The target is shikimate kinase from Candidatus Gottesmanbacteria.

Target sequence: MNIILIGMRGSGKTTIGKMLAEKLNMGFIETDAIIEKKIGESIIDIIEKSGWQKFRKIEHCIIKEVSFLNNCIISTGGGVVLNNKNVKLLKNNGIIIWLDTDVNILINRIGNNYHRPFLTNKKTAKEDITEAYNNRIIFYKNASSVKIVNNDYPIATVNIIINLFLKLDPYVKFKN

Starting nanobody, numbered sequentially along the chain: EVQLVESGGGLVQAGGSLRLSCVASGIDIEDLAMAWYRQPPGNERDWVATILDTVTNYADSVKGRFTVSRDNAKNTLYLQMNSLEPEDTATYYCWDDPNEIWGQGTLVTVSS

All structures and shifts in binding described here come from computation, not measurement.

Q: In the binder, CDR1's Asp31 forms a salt bridge with target Lys88 and a backbone hydrogen bond with Asn84, while CDR3's Asp97 rests against target Leu82. What does D31I/D97L do?

A: It is far inferior to the starting design by the score, and cannot be placed reliably on the target. Losing the salt bridge may contribute, but neither change is tested alone.

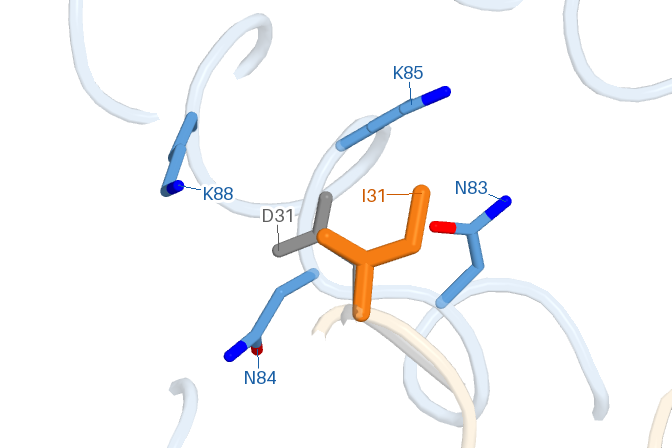
D31I overlaid on the earlier pose near target Asn84, Lys85 and Lys88, with the old side chain gray, the new one orange and target residues blue. Only one of the repeated predictions is pictured each time, with dashes for its possible hydrogen bonds; some don't hold up in repeat predictions, and the text doesn't count them.

Q: The binder's Asp53 and Thr56, in CDR2, only graze target Asn84 and Ile138, respectively. How does D53E/T56I fare?

A: The score rates this mutant inferior. The longer Glu53 hydrogen-bonds to Asn84, while Ile56 finds no lasting partner. These contacts do not explain the decline.

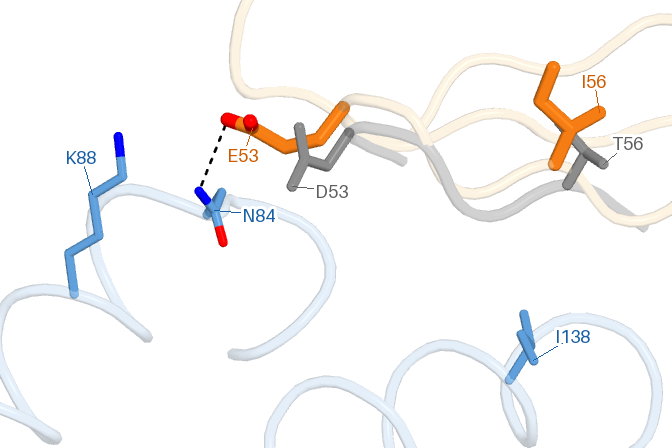
D53E/T56I with target Asn84, Lys88 and Ile138.

Q: Binder Ile29 in CDR1 has no steady contact, and Val55 in CDR2 lies against target Ile138 and Asn142. What comes of I29L/V55S?

A: Superior by the score, it becomes the incumbent, the design on which further changes build. Ser55 hydrogen-bonds to Asn142, Leu29 stays off the target, and binder Val2 now meets target Gln53. A hydroxyl plausibly suits the asparagine's amide better than valine does, though the changes share the credit.

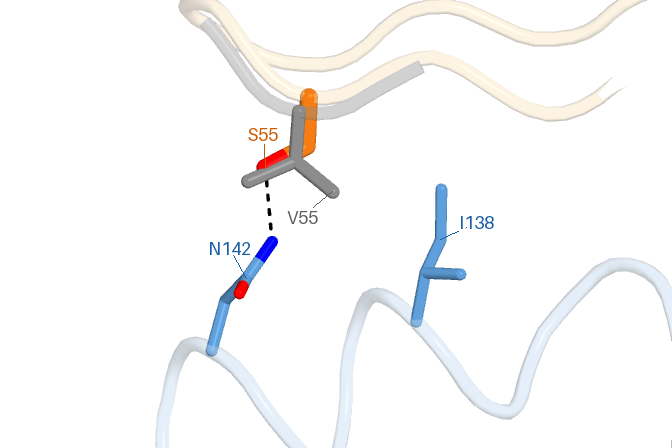
V55S beside target Ile138 and Asn142.

Q: Binder Asp31 pairs with target Lys88, Ala33 nestles against Leu82 and Phe139 with a backbone hydrogen bond to Leu82, and Ser55 bonds to Asn142. What about D31H/A33L/S55K?

A: This mutant is far inferior by the score, with no trustworthy pose. Leucine may crowd a spot where the backbones meet closely, but the other two changes also remove polar partners.

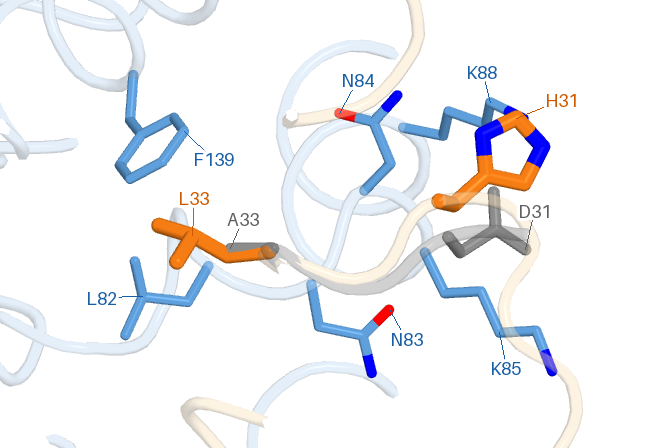
D31H and A33L overlaid on the earlier pose, near target Leu82, Asn84, Lys88 and Phe139.

Q: In CDR2, binder Leu52 touches target Asn84 and Phe139, and Ser55 bonds to Asn142. Where does L52F/S55G land?

A: The score marks it far inferior, and its placement is uncertain. The ring may be too bulky, or glycine may loosen the loop while giving up the hydroxyl.

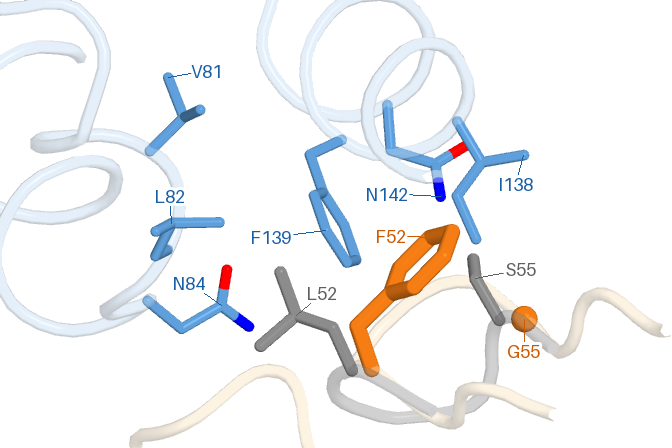
L52F/S55G overlaid on the earlier pose, near target Asn84, Phe139 and Asn142.

Q: The binder's Glu100, in CDR3, leans on target Trp52 and hydrogen-bonds to it. What follows from E100Q?

A: The mutant is superior by the score and takes over as incumbent. Gln100 still lies against Trp52 but lacks the hydrogen bond, and a salt bridge between binder Asp97 and target Arg136 disappears. The contacts do not account for the gain; perhaps a neutral amide is cheaper to bury beside tryptophan than a charge.

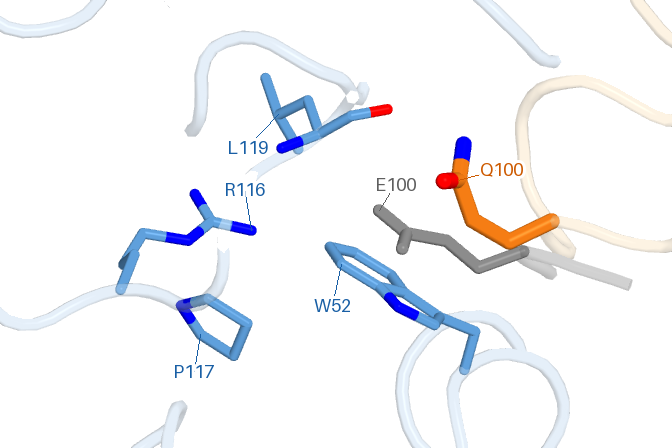
E100Q with target Trp52, Arg116, Pro117 and Leu119.

Q: In the incumbent, CDR2's Asn57 has no stable hold on the target. How does N57D compare?

A: It is about level by the score, so the incumbent stays. Asp57 touches target Ile138, but a carboxylate probably gains little from a hydrocarbon neighbor.

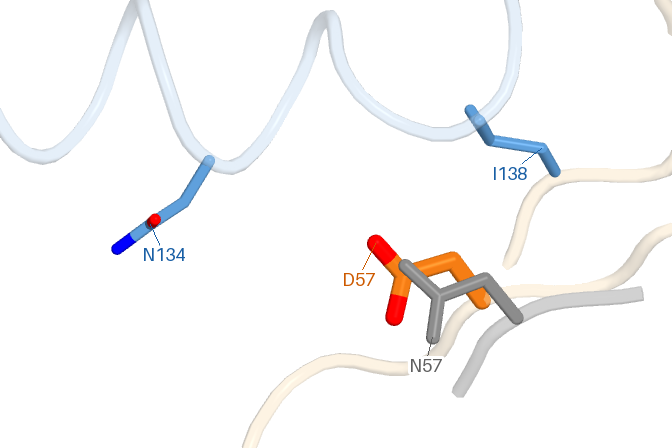
N57D near target Asn134 and Ile138.

Q: Binder Leu52 sits against target Phe139. What happens with L52Y?

A: By the score, it is inferior. Tyr52 hydrogen-bonds to the backbone of target Val81 and touches Leu82, Asn84, Phe139 and Asn142. Fitting the ring in may cost more than the added contacts repay, which would also fit the earlier phenylalanine mutant.

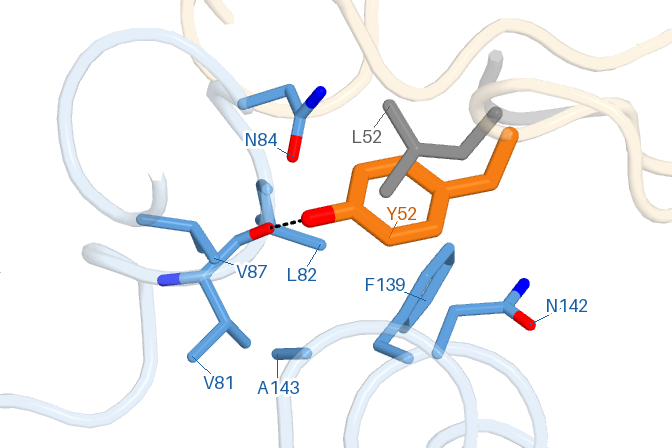
L52Y among target Val81, Leu82, Asn84, Phe139 and Asn142.

Q: Binder Asp28 in CDR1 and Asn57 lack steady contacts, while Thr50 in CDR2 meets target Phe139. What is the verdict on D28T/T50A/N57D?

A: The score finds it superior, and all three changes enter the incumbent. Thr28 makes no lasting contact, Ala50 keeps Phe139, and Asp57 reaches Ile138. Elsewhere, binder Trp47 settles against target Asn135, Ser55 against Asn142, and Asp97 regains its salt bridge with Arg136.

A smaller residue at 50 may let the surfaces sit closer. N57D alone made little difference, which points toward the other changes or the combination.

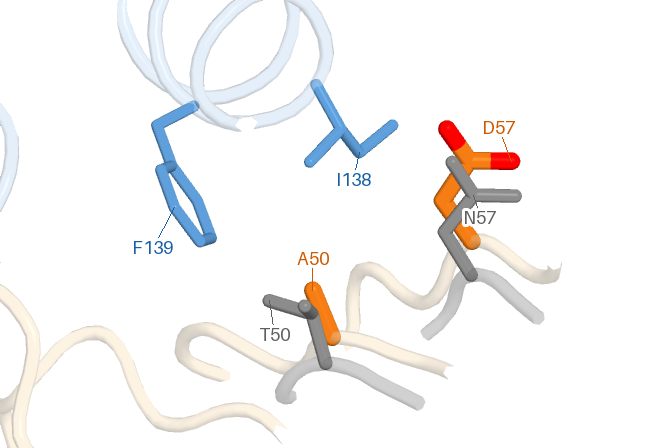
T50A and N57D beside target Ile138 and Phe139.

Q: Binder Asp53 just brushes target Asn84 and Asn142. What does D53K bring?

A: The result is far inferior by the score. Lys53 lies against Asn84, and binder Asp31 loses its salt bridge to target Lys88. A positive charge near that lysine may disturb the pairing, and the earlier glutamate mutant suggests extra length may be unwelcome too.

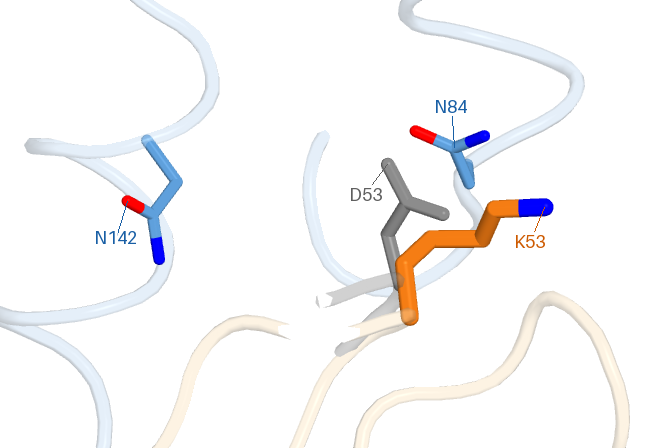
D53K near target Asn84 and Asn142.

Q: Binder Ser55 contacts target Ile138 and Asn142, CDR3's Pro98 rests on Arg56 and Leu82, and Gln100 lies on Trp52. How does S55T/P98M/Q100Y do?

A: It proves far inferior by the score. The old contacts at these positions survive, Met98 adds target Asn83, and Tyr100 hydrogen-bonds to Arg136, but binder Trp47 loses target Asn135. Proline's rigidity may help shape CDR3, though no single change can be blamed.

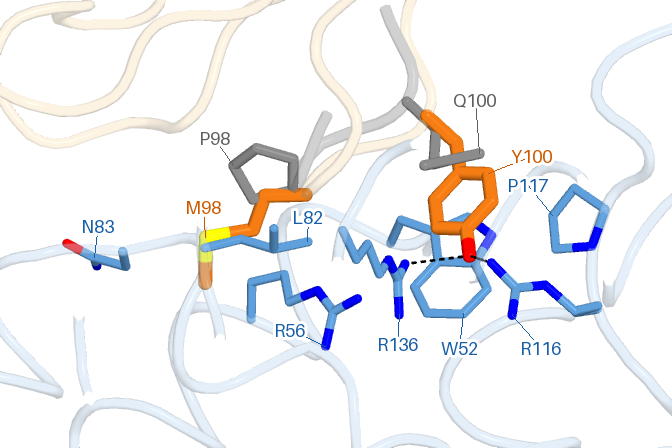
P98M and Q100Y with target Trp52, Arg56, Leu82, Asn83 and Arg136.

Q: The binder's Gly26, in CDR1, scarcely reaches target Gln53. What is the effect of G26S?

A: The score hardly moves, and the incumbent stands. Ser26 has no steady contact, although binder Asp53 now touches target Asn84. Position 26 seems too peripheral for a small substitution to matter.

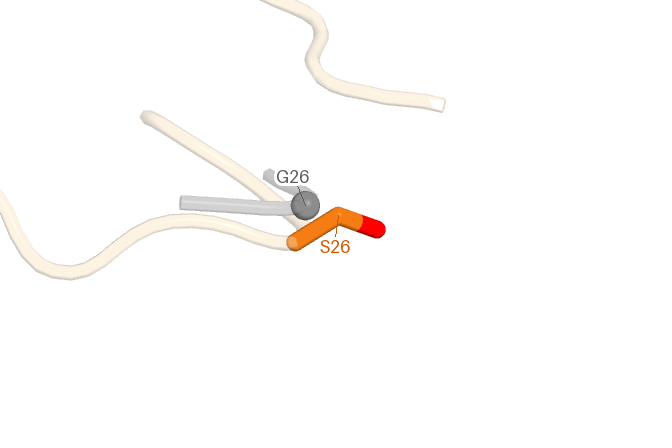
G26S, with no target residue close enough to draw.

Q: Binder Asp31 engages target Asn84, Lys85 and Lys88, Leu32 lies against Asn83, and Thr56 skims Ile138. What about D31N/L32G/T56E?

A: Far inferior by the score, this mutant has no dependable pose. Asparagine cannot form the salt bridge, and glycine removes leucine's packing. All three mutants replacing Asp31 lose their pose, which suggests it matters, though each carries other changes.

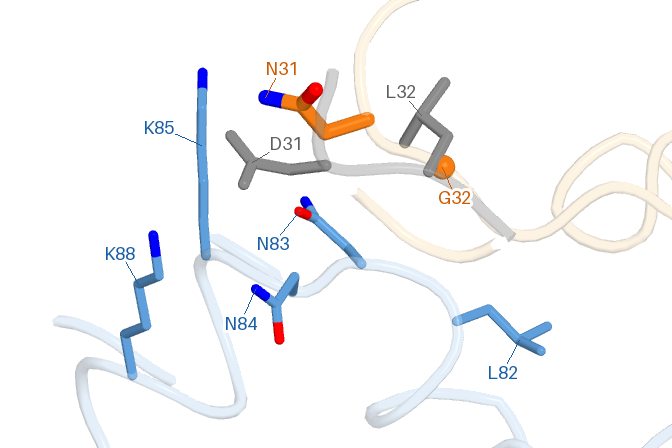
D31N and L32G near target Asn83, Asn84, Lys85 and Lys88.

Q: Starting again from binder Leu52 against target Phe139, how does L52V turn out?

A: The two are roughly tied by the score, so leucine stays. Val52 keeps Phe139 and adds target Asn142, while binder Asp53 meets target Asn84. A compact, branched hydrophobic side chain appears sufficient here.

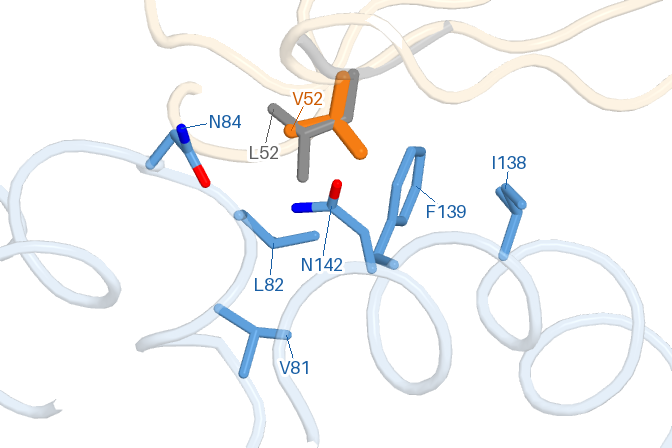
L52V beside target Phe139 and Asn142.

Q: Binder Gly26 grazes target Gln53, Leu52 touches Phe139, and CDR3's Asn99 rests on Gln53. What does G26E/L52M/N99G yield?

A: The score puts it far inferior to the incumbent. Glu26 finds no steady partner, Met52 touches target Asn84 and Phe139, and Gly99 only skims Trp52, Gln53 and Arg56. Binder Val2 gains target Gln53, while Ser55 loses its packing against Asn142. A floppier CDR3 or a longer residue at 52 could be responsible.

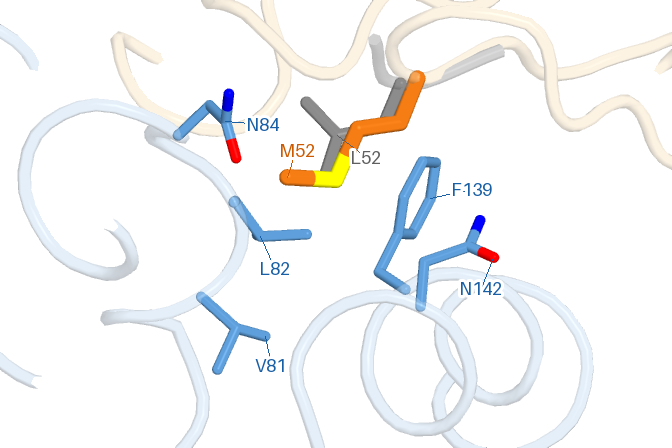
L52M near target Asn84, Phe139 and Asn142.

Q: The binder's Asp57 lies against target Ile138. How is D57Y rated?

A: It comes out far inferior by the score. Tyr57 keeps Ile138 and hydrogen-bonds to target Asn142, and binder Asp53 meets Asn84, but Ser55 no longer packs against Asn142. The ring may intrude on the serine's fit, which the smaller asparagine and aspartate would not.

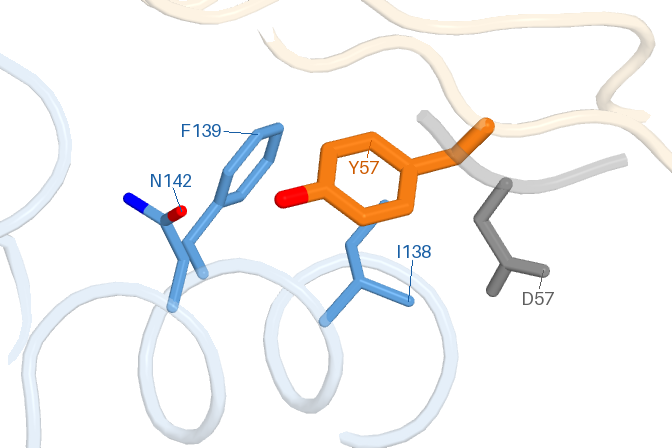
D57Y with target Ile138, Phe139 and Asn142.

Q: Binder Ala50 touches target Phe139. What results from A50M?

A: This mutant is inferior by the score. Met50 spreads across target Asn135, Ile138 and Phe139, yet its bulk may hold the surfaces apart, in keeping with threonine and alanine working here.

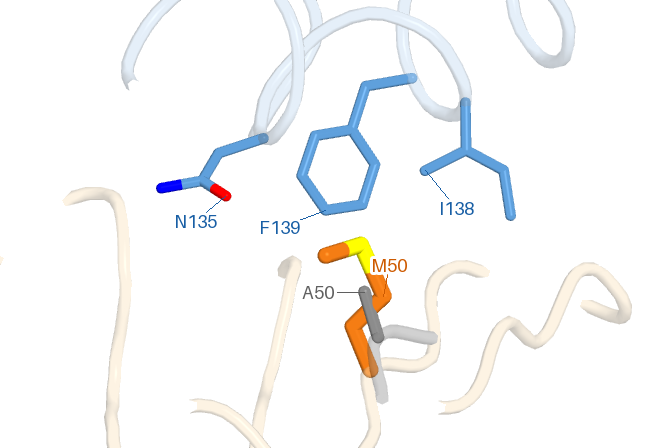
A50M against target Asn135, Ile138 and Phe139.

Q: Which design is best overall?

A: The incumbent carrying D28T/I29L/T50A/V55S/N57D/E100Q is far superior to the start by the score, and its interface is predicted with confidence.

Its sequence: EVQLVESGGGLVQAGGSLRLSCVASGITLEDLAMAWYRQPPGNERDWVAAILDTSTDYADSVKGRFTVSRDNAKNTLYLQMNSLEPEDTATYYCWDDPNQIWGQGTLVTVSS

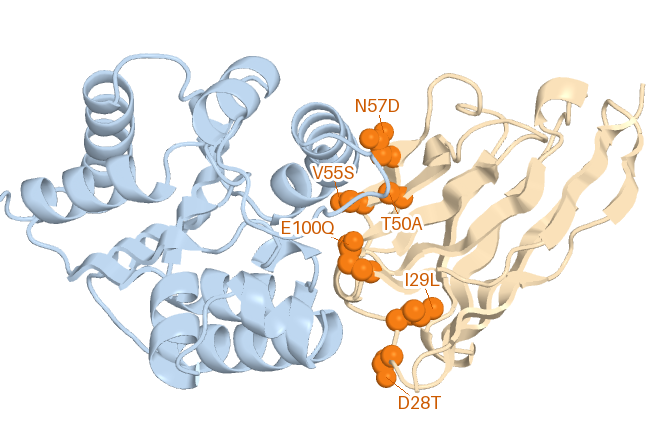
The final complex, with the target pale blue, the binder pale orange and side chains that differ from the start as orange spheres.

Q: What does this target want from a binder?

A: The predictions favor compact side chains against target Leu82, Ile138 and Phe139: alanine at binder positions 33 and 50, leucine or valine at 52, and aspartate or asparagine at 57. Polar partners surround that patch, with binder Asp31 pairing with target Lys88, Ser55 with Asn142 and Asp97 with Arg136. Binder residues 31 and 33 also bond backbone to backbone with target Asn84 and Leu82, while Leu32 covers Asn83.

In CDR3, the favored design sets Pro98 on target Arg56 and Leu82, Asn99 on Gln53, and a neutral Gln100 on Trp52. From the framework, Tyr37 and Trp47 meet target Asn135, and Glu44 pairs with Lys122.

The predictions disfavor methionine at binder position 50, tyrosine at 52 or 57, and lysine at 53. Less certainly, they argue against replacing Asp31 or putting glycine in place of contacting loop residues. Larger side chains often add contacts here while weakening predicted binding.